# Designing a minibinder against a DUF5017 domain-containing protein

A phenylalanine on a short loop between two strands is the landmark of this site on a DUF5017 domain-containing protein from Sphingobacteriaceae. Nonpolar, polar and charged side chains lie nearby.

The target sequence, possibly one domain of the protein: MVTMKRYLIIISVALIMASCQDLYEVEAPVFDVRTDQQVYRVGDMIRFQIEGDPDMINFYSGTMGNDYAYHDQERVYDLTPTLSFRSAKYAGNNEDCAELLYTTEFNGNYDYENVKVTNWINISDRFNIPPIVGTSATFSASGTVDVSDLFEDGKPVYFAWYCKTNEASQRTQFQVSDFNITGVSTVDPEISGVLYSQAQLGFDWSLNPEASEDPTLPNINTSRILWTGTFNNLSGPHKEGYAVSAAVTVPEQMNLGFDAHTVIKSIQNVNMTEYFYAFDKAGEYEVAFVAYNVNFKGREEIVRKIKLTIEE

The starting minibinder, 67 residues long: MKAKLLKVNKDKEYYYLLLKVTDPDDGSGEEVEAIGLIPATQPLANSWVPYKTKDGKRRRVVLLEEQ

Predicted structure:
Amino acid sequence: MVTMKRYLIIISVALIMASCQDLYEVEAPVFDVRTDQQVYRVGDMIRFQIEGDPDMINFYSGTMGNDYAYHDQERVYDLTPTLSFRSAKYAGNNEDCAELLYTTEFNGNYDYENVKVTNWINISDRFNIPPIVGTSATFSASGTVDVSDLFEDGKPVYFAWYCKTNEASQRTQFQVSDFNITGVSTVDPEISGVLYSQAQLGFDWSLNPEASEDPTLPNINTSRILWTGTFNNLSGPHKEGYAVSAAVTVPEQMNLGFDAHTVIKSIQNVNMTEYFYAFDKAGEYEVAFVAYNVNFKGREEIVRKIKLTIEE
Amino acid sequence: MKAKLLKVNKDKEYYYLLLKVTDPDDGSGEEVEAIGLIPATQPLANSWVPYKTKDGKRRRVVLLEEQ
């Protein structure tokens, strides 16, 4: 198809000159929205009464991600990086089998001998890491810890799980899951986003020779880091390894983009006289309805806003 | 049923389409002009297009590629 605008405009004008002006001119709709009350409770089904018959109606509840104030303004927040995970120790007698470490001095050589001599800083005490429990994994939450201090120098950060099986011991199994770095808004702790999941952090084992030669190897998959080994090490050597992450950097801000609307009427729908919505949290909300008429040249719109108070 | 695409306009959210459609209830095959609207992220070819005719009929049609 050639450039349709030029060719078809000439043909269309010739074919429609008697009555086609309405398809080329559009006016904002006659449109209004009201409610019976301005104060409701959580869970109330709110009836929005609609007057007019616009071609399209978009709805914004005023909740996070659906707020008209952010329809053309990106949500950009300064963030605090936090770290959390779940972990389990079980099936052995090495209570000291795992430590969480970090460094900003890693040179990117993941061979065990280089990893071992890297200047690691132990941060285990900042987290809840459980004692040995049972013979199967019982996971405990680490807590959520502000780790902004680790990134103050602007250098990439590397995390490591240092794990070991002591000589003259029975190996303890240790698992980590959901090791996530989450950005939390400095102005609203309810606004957050995962910066790196455990899978994205790219942990991989660097093992000493003794651990590498164990018939039962530590492993990592998309959902867990696992330190393990042959259970009975009573006459065996010291075994150890580092599950080391890729380089981690944290942005100063997170950008959540524009809030989305809800389409409640499209051009093919019949007239809408009411719309129902319920809030699941108490608060002050600004609800917005964006109504518009369309033609080939674009659209003309009108916005109606209603301030609501939602009580518990 | 198919439609002919006469003109296209676009903003960041929508294609605004001037169409020529045949009324399915009219055995004469007479074509009428209509305004169609689809998201700007959709391809134009072989898309279901909701439309409104100038006399207010509201339907959907598959958009054909025009030569």

All structures and binding outcomes here are computed rather than measured. Each design is compared with the reference, meaning the best design so far, and every substitution is in the binder.

## The binder's strands and the region around target Ile267

What happens with methionine in place of Leu5 and leucine in place of Glu65?

The design ranks about level with the start, which remains the reference. Position 5 lies in the first strand and position 65 in a loop. Neither sequence can be placed reliably on the target, so there are no contacts to interpret.

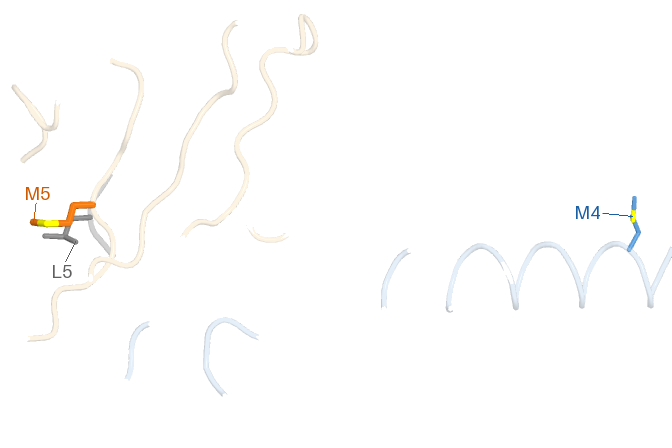
Methionine in place of Leu5 is shown with target Met4, with the old side chain gray, the new one orange and the target residue blue. Each close-up shows one of several predicted models, with close polar atoms joined by dashes; the discussion ignores those that don't recur across predictions.

What does phenylalanine in place of Tyr51 do?

It ranks better and becomes the reference. This fourth-strand residue loses its hydroxyl, and the binder now has a credible placement in which Phe51 grazes the target's Ile267 and Gln268. Such light contact does not explain the gain.

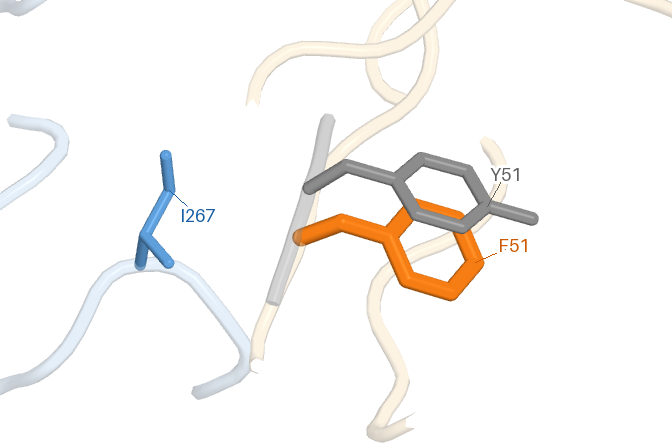
Phenylalanine in place of Tyr51 is shown with target Ile267.

How about asparagine in place of Tyr14, with isoleucine in place of Leu37?

The pair comes out ahead in the prediction and is carried forward. In the second strand, Asn14 keeps the hydrogen bond that tyrosine makes to the target's Tyr292. In the third, leucine rests against the target's Met56, whereas isoleucine also reaches Ile267 and Tyr292, perhaps fitting this nonpolar patch more fully. The binder also shifts: its Arg58 and Arg60 take over from Arg59 against the target's Gln268, and Arg59 loses a salt bridge to the target's Asp53. Neither substitution can be credited alone.

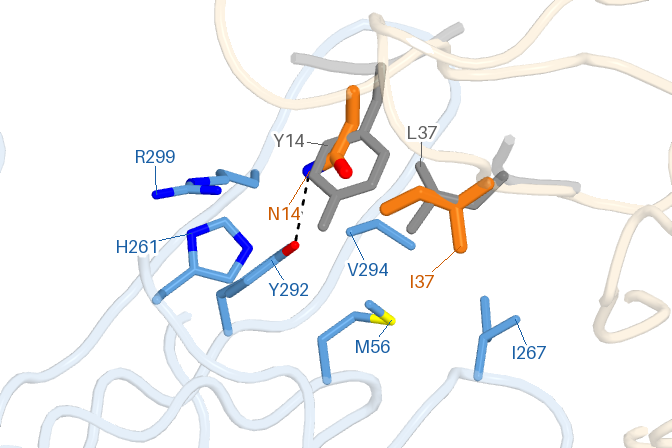
Isoleucine in place of Leu37 and asparagine in place of Tyr14 appear with target residues including Met56, Ile267 and Tyr292.

## The binder's loop near target Arg299

What follows from methionine in place of Lys7 and threonine in place of Glu13?

This design is a poorer predicted binder. In the first strand, Met7 lies against the target's loop phenylalanine, Phe296, as lysine does. The binder's loop residue Glu13 contacts the target's His261 and forms a salt bridge with its Arg299, but the short, neutral threonine only brushes them. Losing that charge pair is a plausible cause, though the two substitutions are not separated.

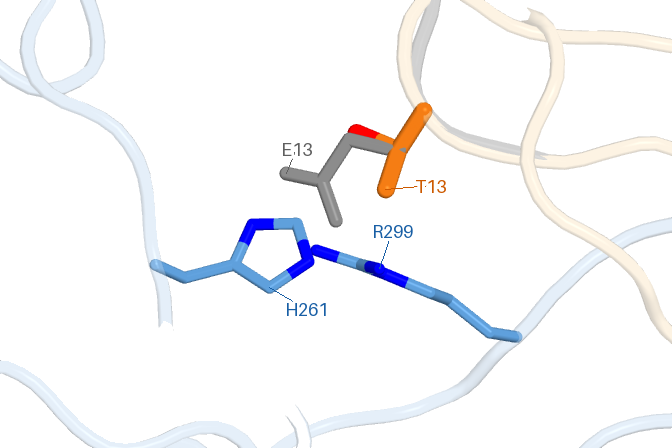
Threonine in place of Glu13 is shown with target His261 and Arg299, with the old binder overlaid on the new pose.

And arginine in place of Glu13, by itself?

It ranks lower than the reference. Arg13 touches the target's Arg299, but puts positive charge beside positive charge where glutamate forms a salt bridge. The binder shifts, and its Asn14 and Ile37 lose hold of the target's Tyr292. Both replacements of Glu13 fit the inference that an acidic side chain suits this spot.

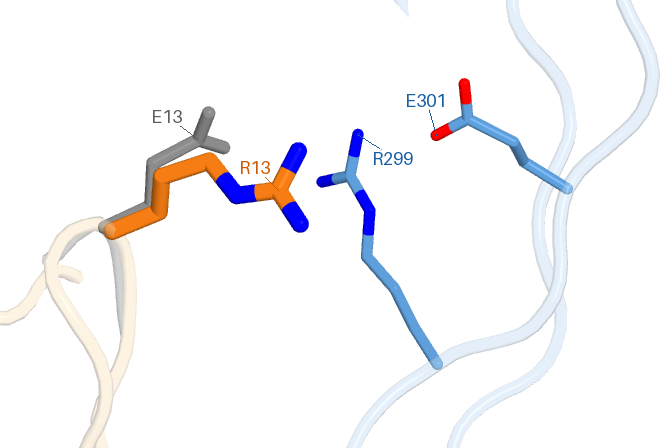
Arginine in place of Glu13 is shown with target Arg299 and Glu301, with the old binder overlaid on the new pose.

## The binder's fourth strand and its surroundings

How does the binder fare with histidine in place of Lys12 and valine in place of Pro50?

It comes out behind in the prediction. Lys12, in a loop, has no lasting partner, and histidine only skims the target's His71. In the fourth strand, valine meets the target's Ile267 and Gln268 just as proline does. Elsewhere, binder Asn9 stops packing against target Phe296, and binder Arg60 against target Gln268, while other contacts form. These exchanges offer no clear explanation.

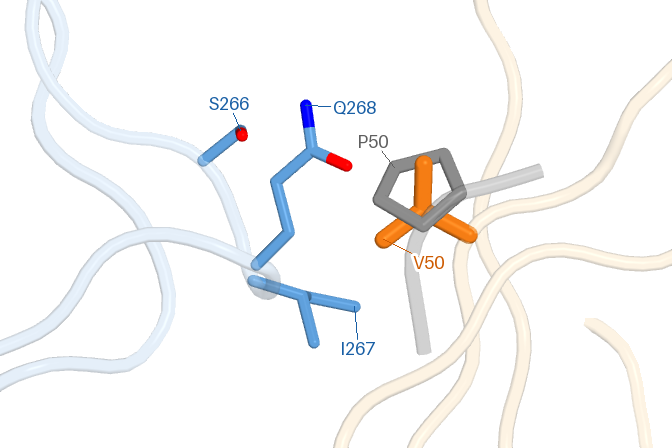
Valine in place of Pro50 appears with target Ser266, Ile267 and Gln268.

What about valine in place of Ile35, together with asparagine in place of Lys52?

The design ranks far worse and no longer settles reliably on the target. In the reference, third-strand Ile35 sits against the target's Leu23, Asn295 and Phe296, while fourth-strand Lys52 forms a salt bridge to the target's Asp55 and leans on Ile267. Both side chains get shorter and a charge disappears, so lost packing, lost charge pairing or both could be responsible.

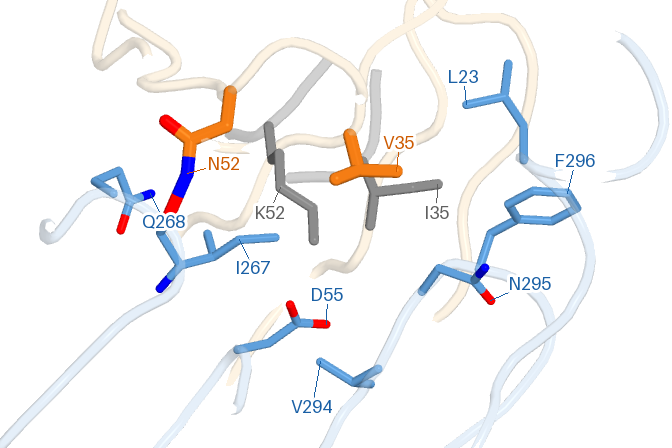
Valine in place of Ile35 and asparagine in place of Lys52 appear with target residues including Leu23, Asp55, Ile267 and Phe296.

## Around target Phe296 and Gln268

What is the effect of tyrosine in place of Lys7 and lysine in place of Leu63?

The result is a far better predicted binder, and both substitutions enter the reference. Tyr7, like lysine, lies against the target's Phe296, and its aromatic ring may be a better match for the phenyl ring. Position 63, in the fifth strand, has no stable target contact before or after, although an indirect contribution cannot be excluded. Elsewhere, binder Tyr16 gains contact with target Arg299, binder Ile35 reaches target Val294, and binder Arg59 recovers its salt bridge to target Asp53. Binder Asn9 lets go of Phe296.

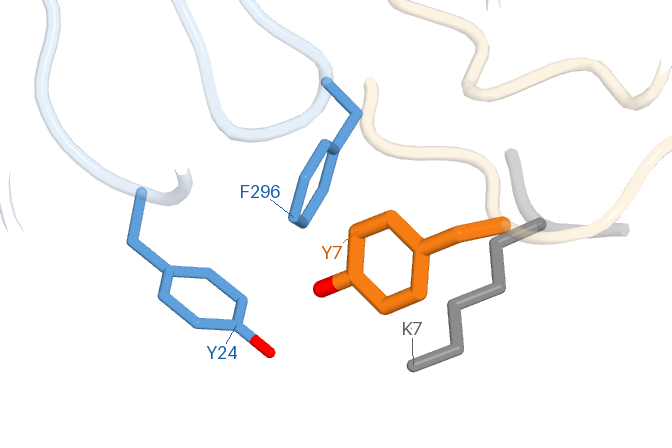
Tyrosine in place of Lys7 is shown with target Tyr24 and Phe296.

Where do arginine in place of Lys12 and threonine in place of Ile35 leave the design?

It ranks about the same, so the reference stands. Lys12 only grazes the target's His71 and Asp72, whereas arginine hydrogen-bonds to the His71 backbone and touches target Phe258. Thr35 keeps isoleucine's contacts with the target's Ile267, Val294 and Asn295 but misses Phe296. A gain may offset a loss, or neither may matter much.

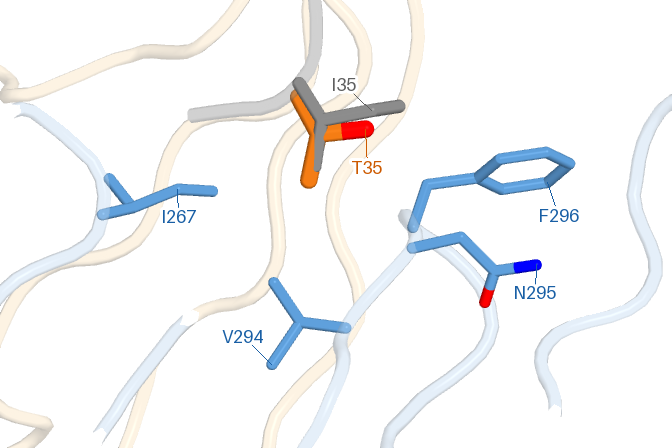
Threonine in place of Ile35 appears with target Ile267, Val294, Asn295 and Phe296.

What comes of phenylalanine in place of Tyr16 and arginine in place of Ile35?

This pair comes out far behind in the prediction. In the second strand, Phe16 still covers the target's Val294, Phe296 and Gly298 but loses Arg299. Arg35 gains a salt bridge to the target's Asp55 and a hydrogen bond to the Val294 backbone, yet keeps only Asn295 among isoleucine's packing partners. The new polar bonds may be poor compensation for nonpolar packing, though either substitution could contribute.

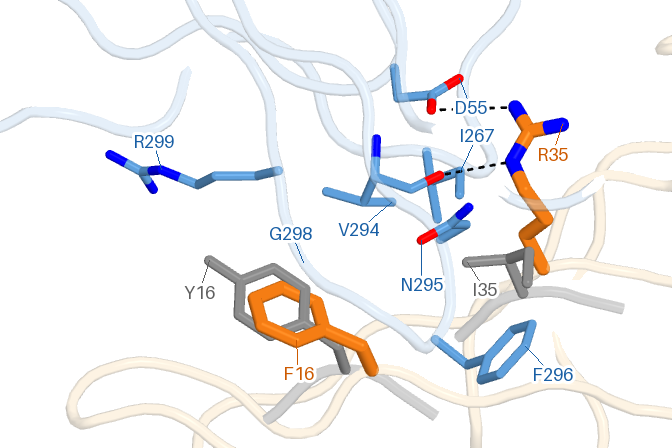
Phenylalanine in place of Tyr16 and arginine in place of Ile35 appear with target residues including Asp55, Val294, Phe296 and Arg299.

How does glutamine in place of Tyr7 do alongside phenylalanine in place of Tyr16?

The combination ranks lower. Gln7 still touches the target's Phe296, and Phe16 keeps all of tyrosine's partners, so the contacts do not account for the drop. The missing ring at position 7 and the missing hydroxyl at position 16 are both candidates.

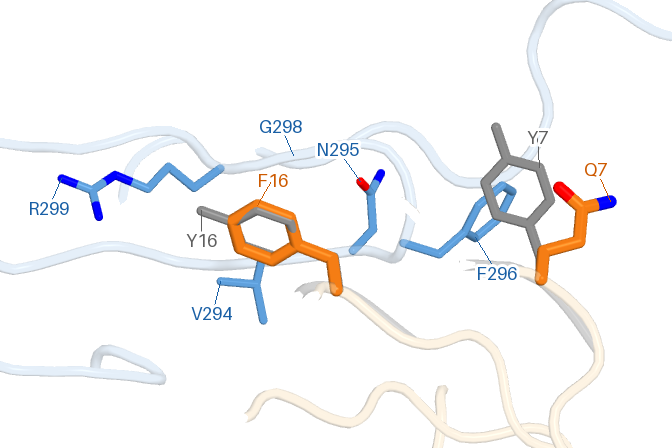
Phenylalanine in place of Tyr16 and glutamine in place of Tyr7 appear with target residues including Val294, Phe296 and Arg299.

What happens with glutamate in place of Leu18?

It makes a poorer predicted binder. Either side chain at this second-strand position sits against the target's Phe296. Leucine offers the ring a nonpolar surface, whereas glutamate probably pays a price for drawing its charge partly out of water.

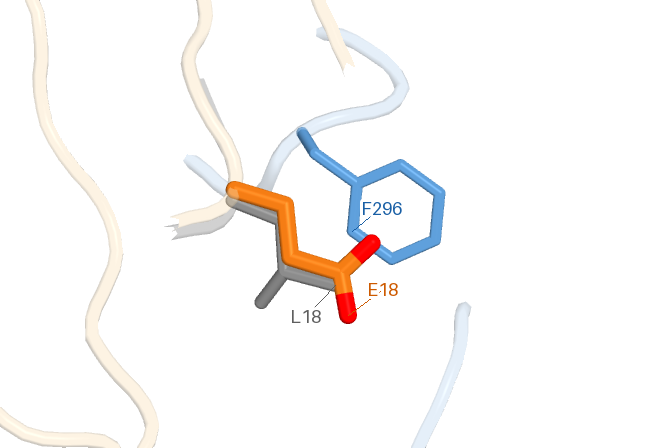
Glutamate in place of Leu18 is shown with target Phe296.

What of serine in place of Pro50, with tyrosine in place of Arg60?

The design ranks much lower. Ser50 stays against the target's Gln268 and adds a hydrogen bond to it, but gives up proline's contact with target Ile267. Position 60, in the fifth strand, only brushes Gln268 either way. Binder Ile37 also trades target Tyr292 for Val294. Proline's shape or rigidity may matter, which would fit the valine design too, but neither replacement is tested alone.

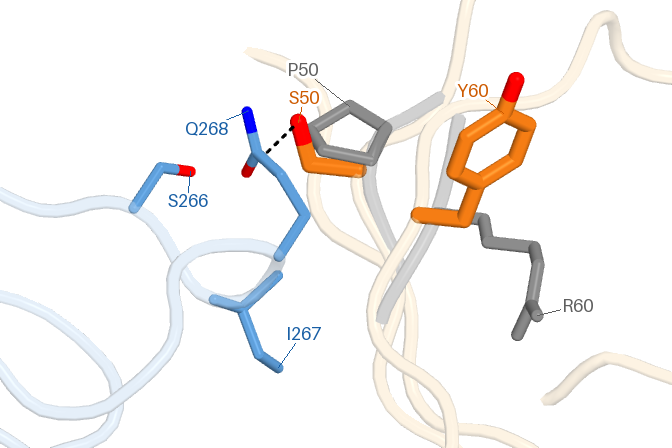
Serine in place of Pro50 and tyrosine in place of Arg60 appear with target Ser266, Ile267 and Gln268.

What does phenylalanine in place of Tyr16 do on its own?

It ranks worse than the reference. The ring still meets the target's Val294, Phe296, Gly298 and Arg299, and binder Lys54 gains contact with target Leu23, so the contacts leave the loss unexplained. The hydroxyl is the only chemical difference, and it may suit the polar surroundings of Arg299. Its removal may also account for some of the decline in both earlier designs carrying Phe16.

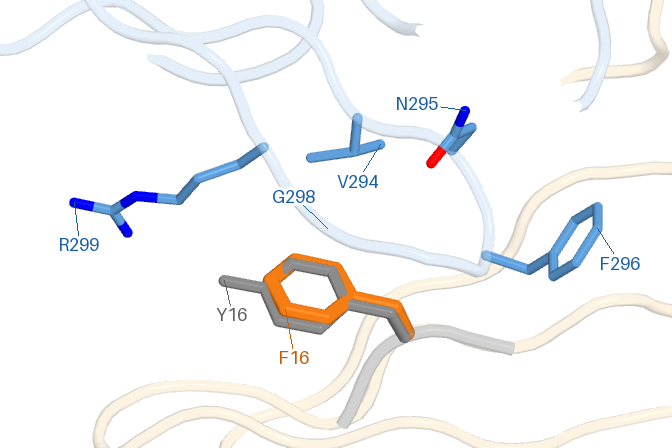
Phenylalanine in place of Tyr16 is shown with target Val294, Asn295, Phe296, Gly298 and Arg299.

## The whole interface

The best design overall has tyrosine in place of Lys7, asparagine in place of Tyr14, isoleucine in place of Leu37, phenylalanine in place of Tyr51 and lysine in place of Leu63. It ranks far higher than the start, and its interface is modelled with confidence.

Its sequence: MKAKLLYVNKDKENYYLLLKVTDPDDGSGEEVEAIGIIPATQPLANSWVPFKTKDGKRRRVVKLEEQ

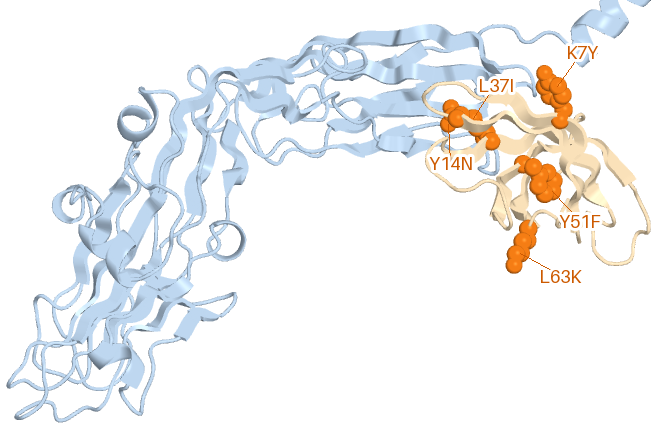
The final complex shows the target in pale blue and the binder in pale orange, with side chains that differ from the start as orange spheres.

What does this target want from a binder?

The predictions favor aromatic and nonpolar side chains around the target's Phe296, supplied by binder Tyr7, Tyr16, Leu18 and Ile35, with tyrosine preferred to phenylalanine at position 16. Binder Ile37 extends this surface over target Met56, Ile267 and Tyr292, while binder Pro50 covers Ile267 and Gln268.

Complementary charges accompany that packing: binder Glu13 pairs with target Arg299, and binder Lys52 and Arg59 with target Asp55 and Asp53, respectively. Binder Asn9 hydrogen-bonds to the target's Lys297 backbone, and binder Asn14 to its Tyr292.

The predictions disfavor a positive charge at binder position 13 and a negative one at position 18. Paired substitutions also suggest, less firmly, avoiding arginine at position 35 and leaving Pro50 and Lys52 intact.